The starting design is a 116-residue nanobody modelled against a largely helical face of a bacterial ester cyclase.

Target sequence: MEPTEANKLVVQAYVKAFNQGDMQALRTIFAPDALVYGVLGWGSMEQVIPVWQELHNAFNIQLEVESIIAEGDEVAVRYTERGQSIGSFRGSAITDKTYEIVAMEHFVVRDGQVQRRWGARDSAAQFRQMGLSLG

Starting binder sequence: EVQLVESGGGLVQAGGSLRLSCAASGSITNILFIGWYRQAPGKQRVVVASIFSPGIELYSNSVKGRFTISRDNAKNTVYLQMNSLKPEDTAVYYCWLLTRRGKSYWGQGTQVTVSS

Co-folded model of the target and the binder:
Amino acid sequence: MEPTEANKLVVQAYVKAFNQGDMQALRTIFAPDALVYGVLGWGSMEQVIPVWQELHNAFNIQLEVESIIAEGDEVAVRYTERGQSIGSFRGSAITDKTYEIVAMEHFVVRDGQVQRRWGARDSAAQFRQMGLSLG
Amino acid sequence: EVQLVESGGGLVQAGGSLRLSCAASGSITNILFIGWYRQAPGKQRVVVASIFSPGIELYSNSVKGRFTISRDNAKNTVYLQMNSLKPEDTAVYYCWLLTRRGKSYWGQGTQVTVSS
């Protein structure tokens, strides 16, 4: 099997775990020393897991893979991301409004684990659609 | 050192069901994925369903909702329940295991033929 095919499977496992809000599964997908760039900047898994739990509780974020490409150790994914304001994130209001945006993630995968992950999304569009302030 | 033995293939009419089994034996450590690939005549071998990190089930879009992968850890056996079979599901189905060190093990394959 091609290494890039295995790396895509790892990332698809990540997407399923993320959509399920399964923080325990996410811990097994990432290397113990992984660094993750996300909504609050760079963090270790210890720092990021609580943020992902809060995001899931607040918005029930669902990622639909639109395109996935891989070369070497790297995997890049473009998503349609959907969610709804059903809980508070960092003190935000709760509006029950939904959102749909483009999201992108980039991964470095080594030895079957995610070593680095970058996530990018238009938070301004996300919050505007849900009727939330950016703080 | 790891042996995978498939069973359960055969001829079935469209709309029917089959259950494939894969018994794993030998030194099985550091499993990253275990699951099923298939190869239709003249085509490349492609993933059908797999289990990552003993709980995450992944399915190709062509079989999602129709096929179910499961694992019996006590018997070291992986199953593929195939429902609502279509002629395009006709292929040799291979049990497959990938270790974290990148080593792959393949079964001998079992033929599934779906007649219209």

Numbering runs sequentially along each chain, not by an antibody scheme. Binder F33, F52, I56 and L58 cover a mostly hydrophobic patch including target L9, V10, A13 and I29. Binder L32 meets target G112, while binder Y37 and W96 rest against target M1. All structures and binding outcomes here are computed, not measured.

Substituted positions always belong to the binder, and the residues they contact belong to the target. The starting design is the first lead.

## Mutant 1

Problem: Position 58 contacts L9, Q12, A13 and K16, 96 contacts M1 and L9, and 100 grazes T28 and D111 to Q113. Following L to V at position 58, W to M at 96 and R to Y at 100, how does binding compare with the current lead's?

Solution: It is predicted to be worse, with no reliable pose. The smaller valine and methionine may leave target L9 poorly covered.

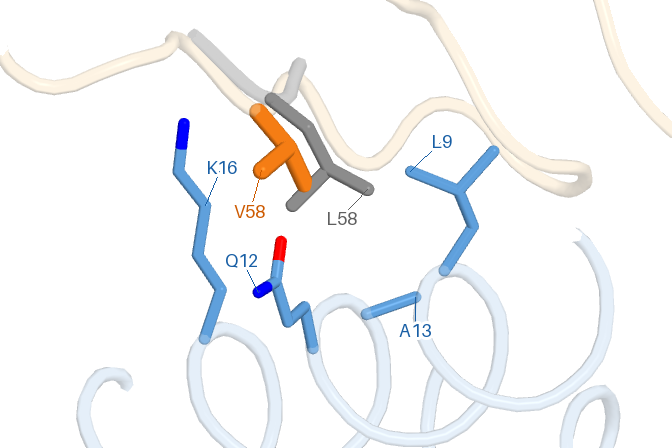
L to V at position 58, overlaid on the lead's pose, with the old side chain gray, the new orange, and target L9, Q12, A13 and K16 blue. These views use one predicted model apiece and draw its polar contacts as dashes; the text goes by what most predictions agree on, which may be fewer bonds.

## Mutant 2

Problem: Position 52 contacts A13 and I29, 54 has no steady partner, and 104 grazes M1. Is it true that F to H at position 52, P to G at 54 and S to E at 104 leave binding unaffected?

Solution: No, predicted binding rises sharply, and this becomes the current lead. Histidine adds T28, glycine brushes A25 and T28, and glutamate packs against M1 and hydrogen-bonds to its backbone. Binder Y37 loses a hydrogen bond to target E5. Polar side chains may suit the patch's rim, but no substitution can be credited alone.

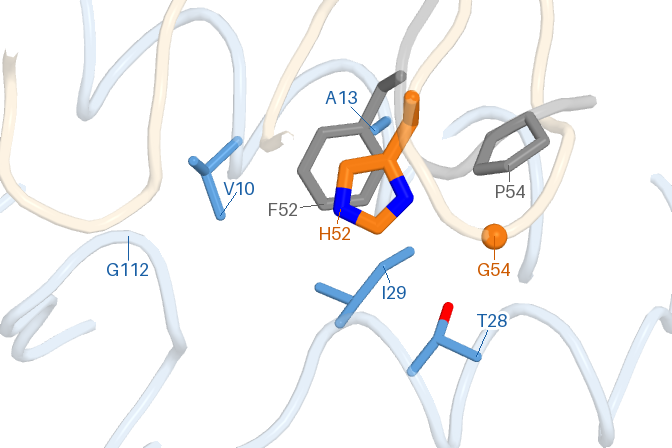
F to H at position 52 and P to G at 54, with target A13, T28 and I29.

## Mutant 3

Problem: Position 33 covers L9, V10 and A13, 98 grazes M1 and A6, and 104 bonds to M1. Is affinity gained or lost with F to S at position 33, L to I at 98 and E to N at 104?

Solution: Much predicted affinity is lost, and no dependable pose emerges. Serine probably cannot replace an aromatic ring on this hydrophobic surface.

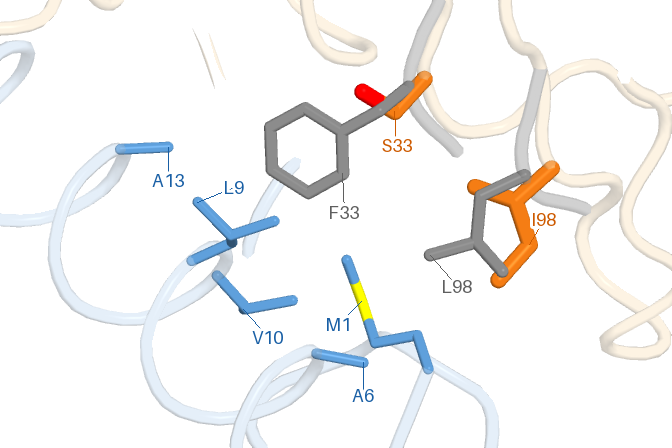
F to S at position 33 and L to I at 98, overlaid on the lead's pose near target M1, L9 and V10.

## Mutant 4

Problem: Position 56 touches A13, K16, A17 and A25. What consequence does I to V at position 56 have for binding?

Solution: Predicted binding becomes stronger, making this the current lead. Valine keeps all those contacts except A25. One carbon smaller yet still hydrophobic, it may fit more comfortably against the helix.

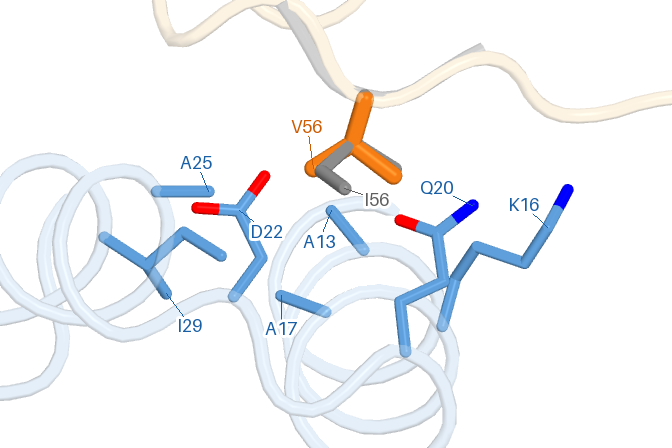
I to V at position 56, with target A13, K16, A17 and A25.

## Mutant 5

Problem: Position 32 touches V10 and G112, 33 covers L9, V10 and A13, and 104 bonds to M1. After L to V at position 32, F to I at 33 and E to R at 104, how does binding compare?

Solution: It is predicted to be far worse. Valine loses V10, isoleucine only skims the helix, and arginine trades M1 for P3. Thinner packing and the missing M1 hydrogen bond are plausible causes.

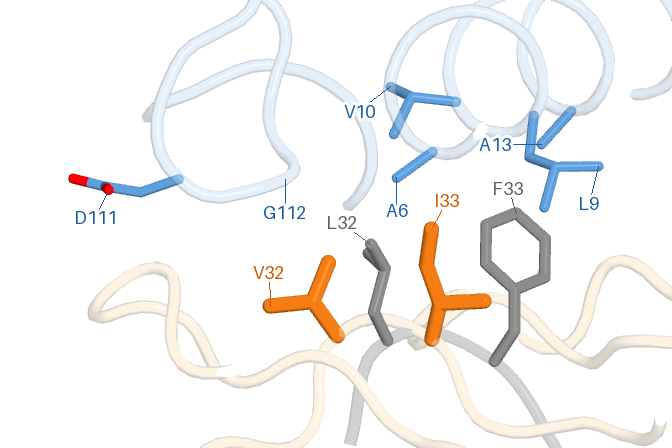
L to V at position 32 and F to I at 33, with target L9, V10 and G112.

## Mutant 6

Problem: Position 32 touches V10 and G112, while 53 and 102 lack steady partners. Is binding unaffected by L to N at position 32, S to V at 53 and G to L at 102?

Solution: No, computed binding rises, and all three pass into the current lead. Asparagine hydrogen-bonds to the G112 backbone, leucine reaches P3, and valine finds no lasting contact. Either the polar match to a target loop or the added hydrophobic packing could explain the gain.

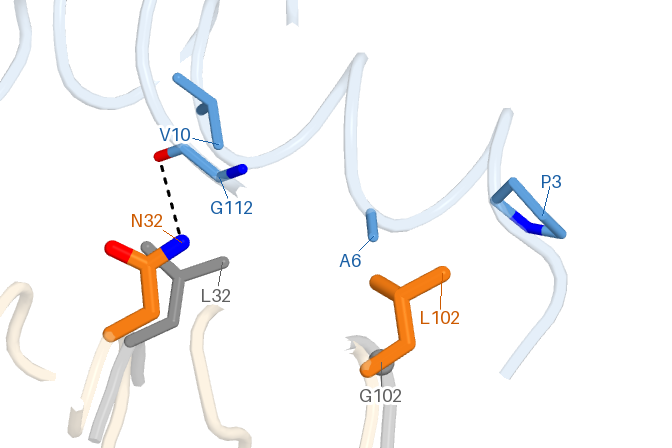
L to N at position 32 and G to L at 102, with target P3 and G112.

## Mutant 7

Problem: Position 50 grazes L9, 56 touches K16 and A17, and 100 lies along D111, G112 and Q113. Does the binder gain or lose affinity with S to A at position 50, V to S at 56 and R to H at 100?

Solution: It loses predicted affinity. The new serine and histidine hydrogen-bond to the backbones of A13 and D111, respectively, but this apparently fails to repay the packing lost at A17 and G112.

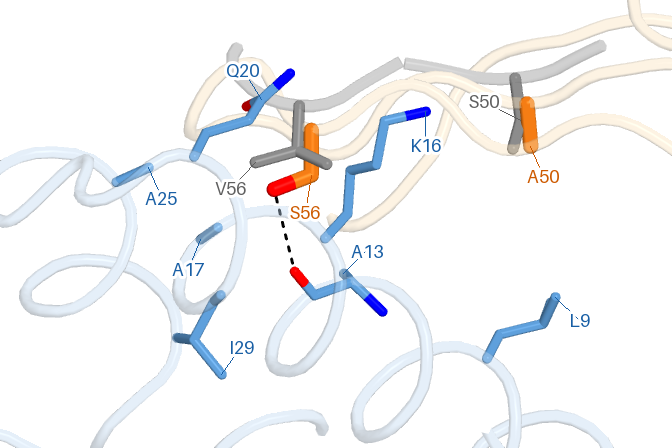
S to A at position 50 and V to S at 56, with target L9, A13 and K16.

## Mutant 8

Problem: Position 52 contacts A13, T28 and I29, 54 brushes A25 and T28, and 104 bonds to M1. What do H to F at position 52, G to P at 54 and E to S at 104 do to binding?

Solution: Modelled binding becomes much weaker. Phenylalanine exchanges T28 for V10, proline meets T28, and serine loses the M1 hydrogen bond. This reversal of mutant 2 supports the value of that trio as a group.

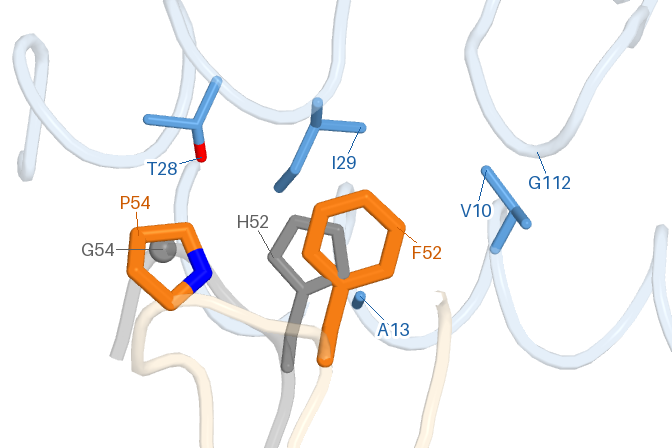
H to F at position 52 and G to P at 54, with target V10, T28 and I29.

## Mutant 9

Problem: Positions 33 and 52 together cover L9, V10, A13, T28 and I29, while 54 brushes A25 and T28. Following F to Y at position 33, H to Y at 52 and G to Q at 54, how does binding compare?

Solution: It is expected to be far worse, and the binder's placement is uncertain. All three residues grow, which may crowd the target helices.

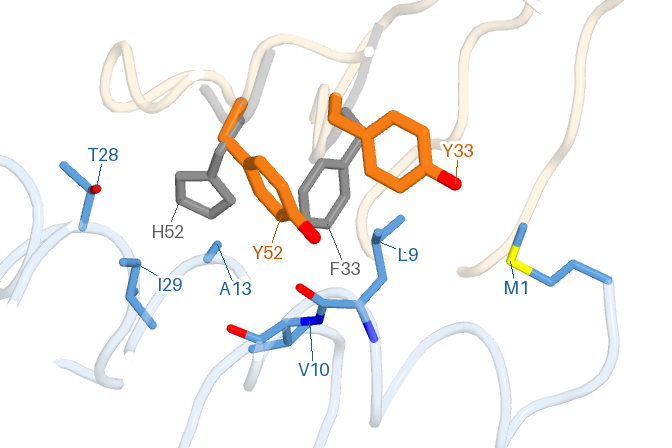
F to Y at position 33 and H to Y at 52, overlaid on the lead's pose near target V10, A13 and I29.

## Mutant 10

Problem: Position 52 contacts A13, T28 and I29, 56 touches K16 and A17, and 104 bonds to M1. Would H to F at position 52, V to I at 56 and E to S at 104 leave binding unaffected?

Solution: No, predicted binding drops steeply. Phenylalanine keeps the same partners and isoleucine adds A13 and A25, but serine only grazes M1. Losing that hydrogen bond and undoing mutant 4 probably both contribute.

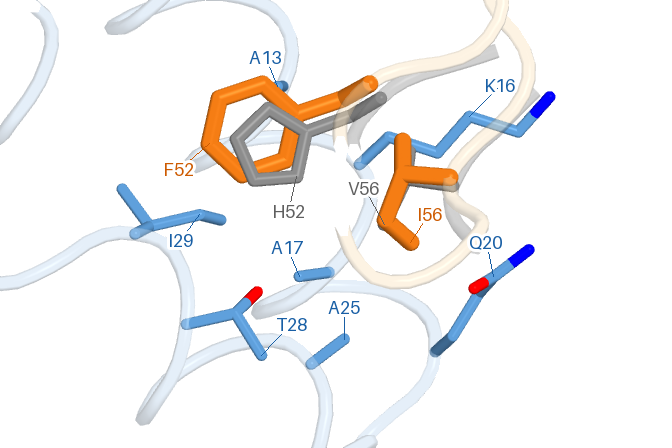
H to F at position 52 and V to I at 56, with target A13, A25 and I29.

## Mutant 11

Problem: Position 32 bonds to G112, 56 touches K16 and A17, and 104 bonds to M1. Is affinity gained or lost with N to H at position 32, V to K at 56 and E to R at 104?

Solution: The predicted loss is large, with no trustworthy pose. Both hydrogen bonds are at risk, and the new lysine may repel target K16.

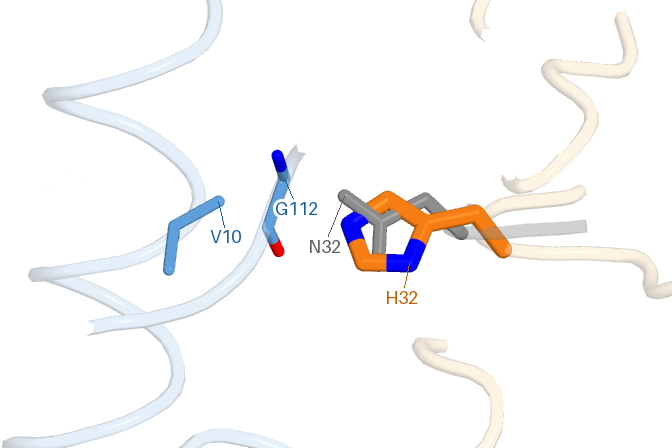
N to H at position 32, overlaid on the lead's pose near target V10 and G112.

## Mutant 12

Problem: Position 54 brushes A25 and T28, the backbone of 57 bonds to K16, and 104 bonds to M1. How do G to R at position 54, E to R at 57 and E to F at 104 affect binding?

Solution: Computed binding becomes far weaker, without a settled pose. Bulk at 54, positive charge near target K16 or the lost glutamate at 104 could be responsible.

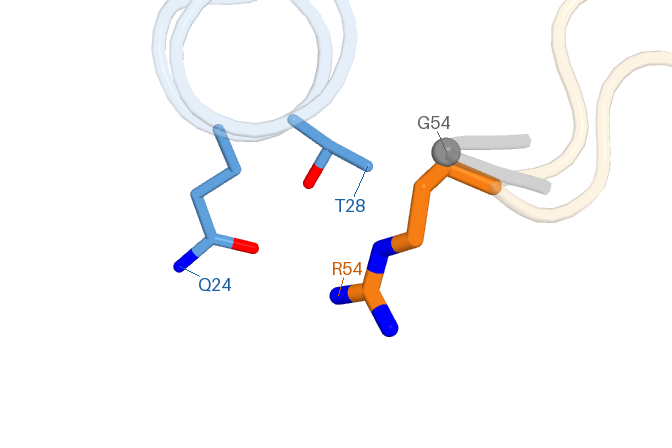
G to R at position 54, with target Q24 and T28.

## Mutant 13

Problem: Position 32 bonds to G112, 54 brushes A25 and T28, and 102 rests on P3. After N to F at position 32, G to A at 54 and L to A at 102, how does binding compare?

Solution: It is predicted to be much worse, and the pose is unclear. Phenylalanine's ring cannot reproduce asparagine's hydrogen bond, and alanine at 102 may fall short of P3.

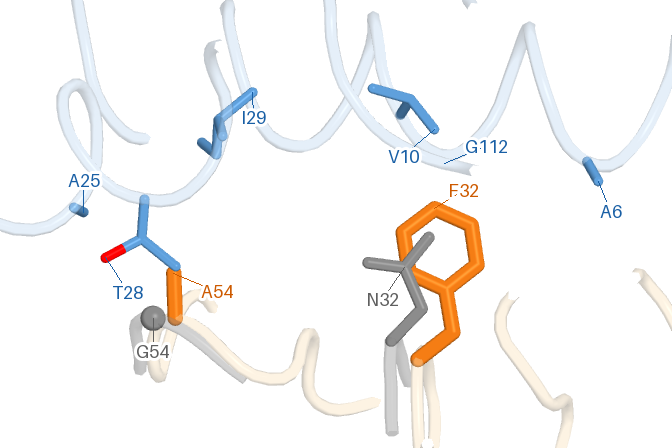
N to F at position 32 and G to A at 54, with target V10, T28 and G112.

## Mutant 14

Problem: Position 33 covers L9, V10 and A13, 98 grazes M1 and A6, and 104 bonds to M1. Is binding unchanged by F to P at position 33, L to Y at 98 and E to R at 104?

Solution: No, predicted binding falls greatly, leaving no reliable placement. Proline removes the aromatic ring and may distort CDR1, while arginine reverses the charge near target M1.

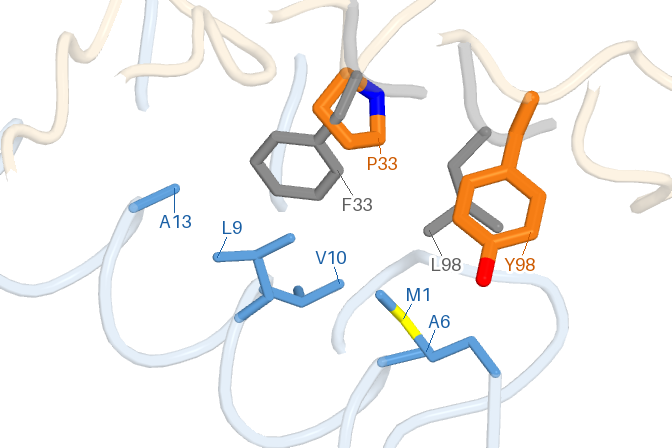
F to P at position 33 and L to Y at 98, overlaid on the lead's pose near target A6, L9 and V10.

## Mutant 15

Problem: Position 57 bonds to K16, 100 lies along D111 to Q113, and 104 bonds to M1. Does affinity rise or fall with E to D at position 57, R to Q at 100 and E to F at 104?

Solution: Modelled affinity falls sharply. Aspartate gains a salt bridge to K16 and glutamine a backbone hydrogen bond with G112. These seem outweighed by losing arginine's packing and the hydrogen bond to M1, which phenylalanine merely rests against.

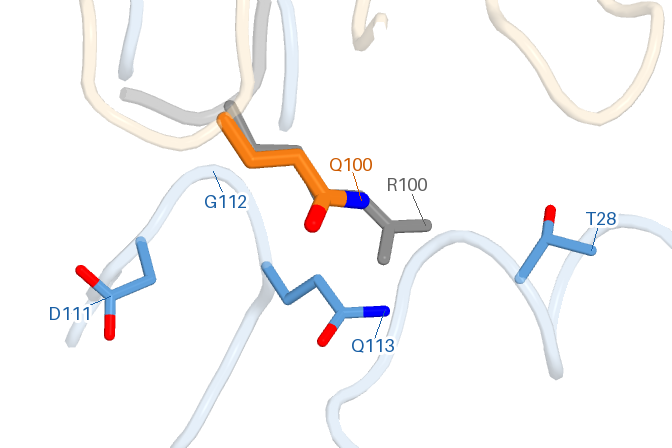
R to Q at position 100, with target D111, G112 and Q113.

## Mutant 16

Problem: Position 54 brushes A25 and T28, 58 contacts L9, Q12, A13 and K16, and 100 lies along D111 to Q113. What follows from G to D at position 54, L to P at 58 and R to H at 100?

Solution: Predicted binding becomes much weaker, with no convincing pose. Proline may disturb the binder's backbone as well as forfeit leucine's broad contact with the helix.

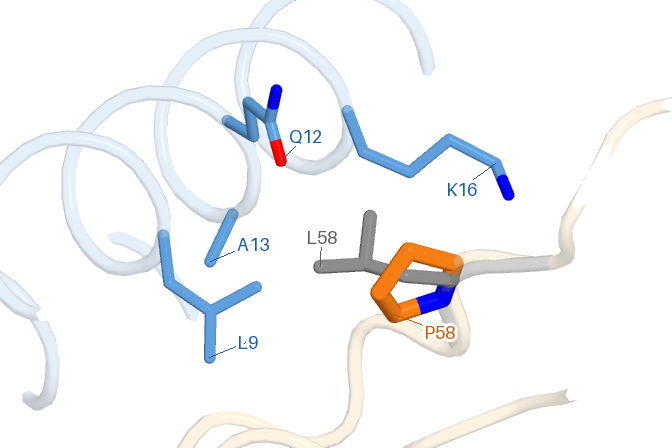
L to P at position 58, overlaid on the lead's pose near target L9, Q12, A13 and K16.

## Mutant 17

Problem: The backbone at position 57 hydrogen-bonds to K16. Following E to Q at position 57, how does binding compare with the current lead's?

Solution: It is predicted to be comparable, so the current lead stays. The hydrogen bond persists, suggesting that the backbone matters more here than the negative charge.

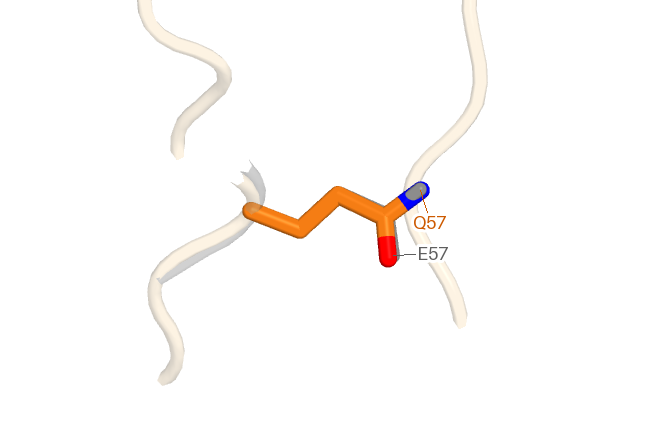
E to Q at position 57, with no target residue close enough to draw.

## Mutant 18

Problem: Position 52 contacts A13, T28 and I29, 56 touches K16 and A17, and 57 bonds to K16. Is it true that H to F at position 52, V to I at 56 and E to L at 57 leave binding unaffected?

Solution: No, computed binding drops heavily, with no dependable contacts to explain why. Every mutant restoring phenylalanine at 52 fares badly, hinting that histidine matters, although none isolates it.

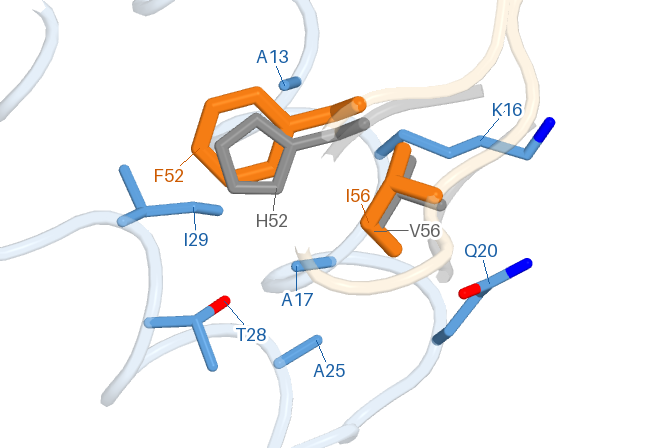
H to F at position 52 and V to I at 56, with target A13, K16 and T28.

## What the predictions favor

The best design is mutant 6, which also carries the substitutions of mutants 2 and 4. It has a confidently modelled interface and is predicted to bind far better than the start.

Final binder sequence: EVQLVESGGGLVQAGGSLRLSCAASGSITNINFIGWYRQAPGKQRVVVASIHVGGVELYSNSVKGRFTISRDNAKNTVYLQMNSLKPEDTAVYYCWLLTRRLKEYWGQGTQVTVSS

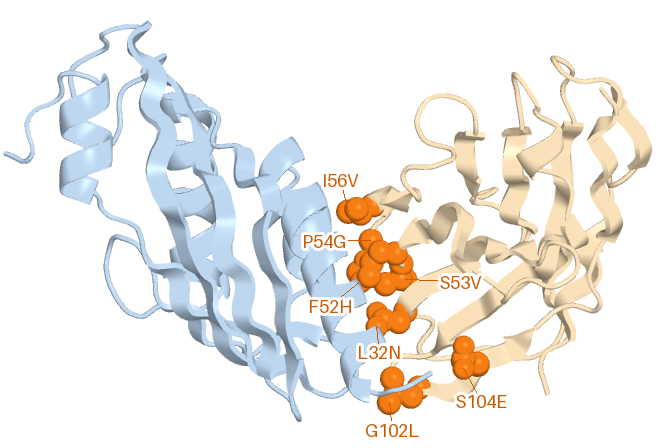
The final complex, with the target pale blue, the binder pale orange and side chains that differ from the start as orange spheres.

The predictions favor a closely fitted hydrophobic centre, with binder F33, V56 and L58 along the target helix from L9 to A17. Beside it, they favor a compact polar ring at 52, against target T28 and I29, and glycine at 54. At the edges, they favor side chains that hydrogen-bond to the target's backbone, binder N32 to G112 and binder E104 to M1, supported by packing from binder W96, R100 and L102.

They disfavor mutants that replace binder F33 or E104, add bulk at 52, 54 or 56, or put proline at 33 or 58. Only positions 56 and 57 are tested alone: valine outperforms isoleucine at 56, and the charge at 57 appears dispensable. The other preferences are inferred from grouped substitutions.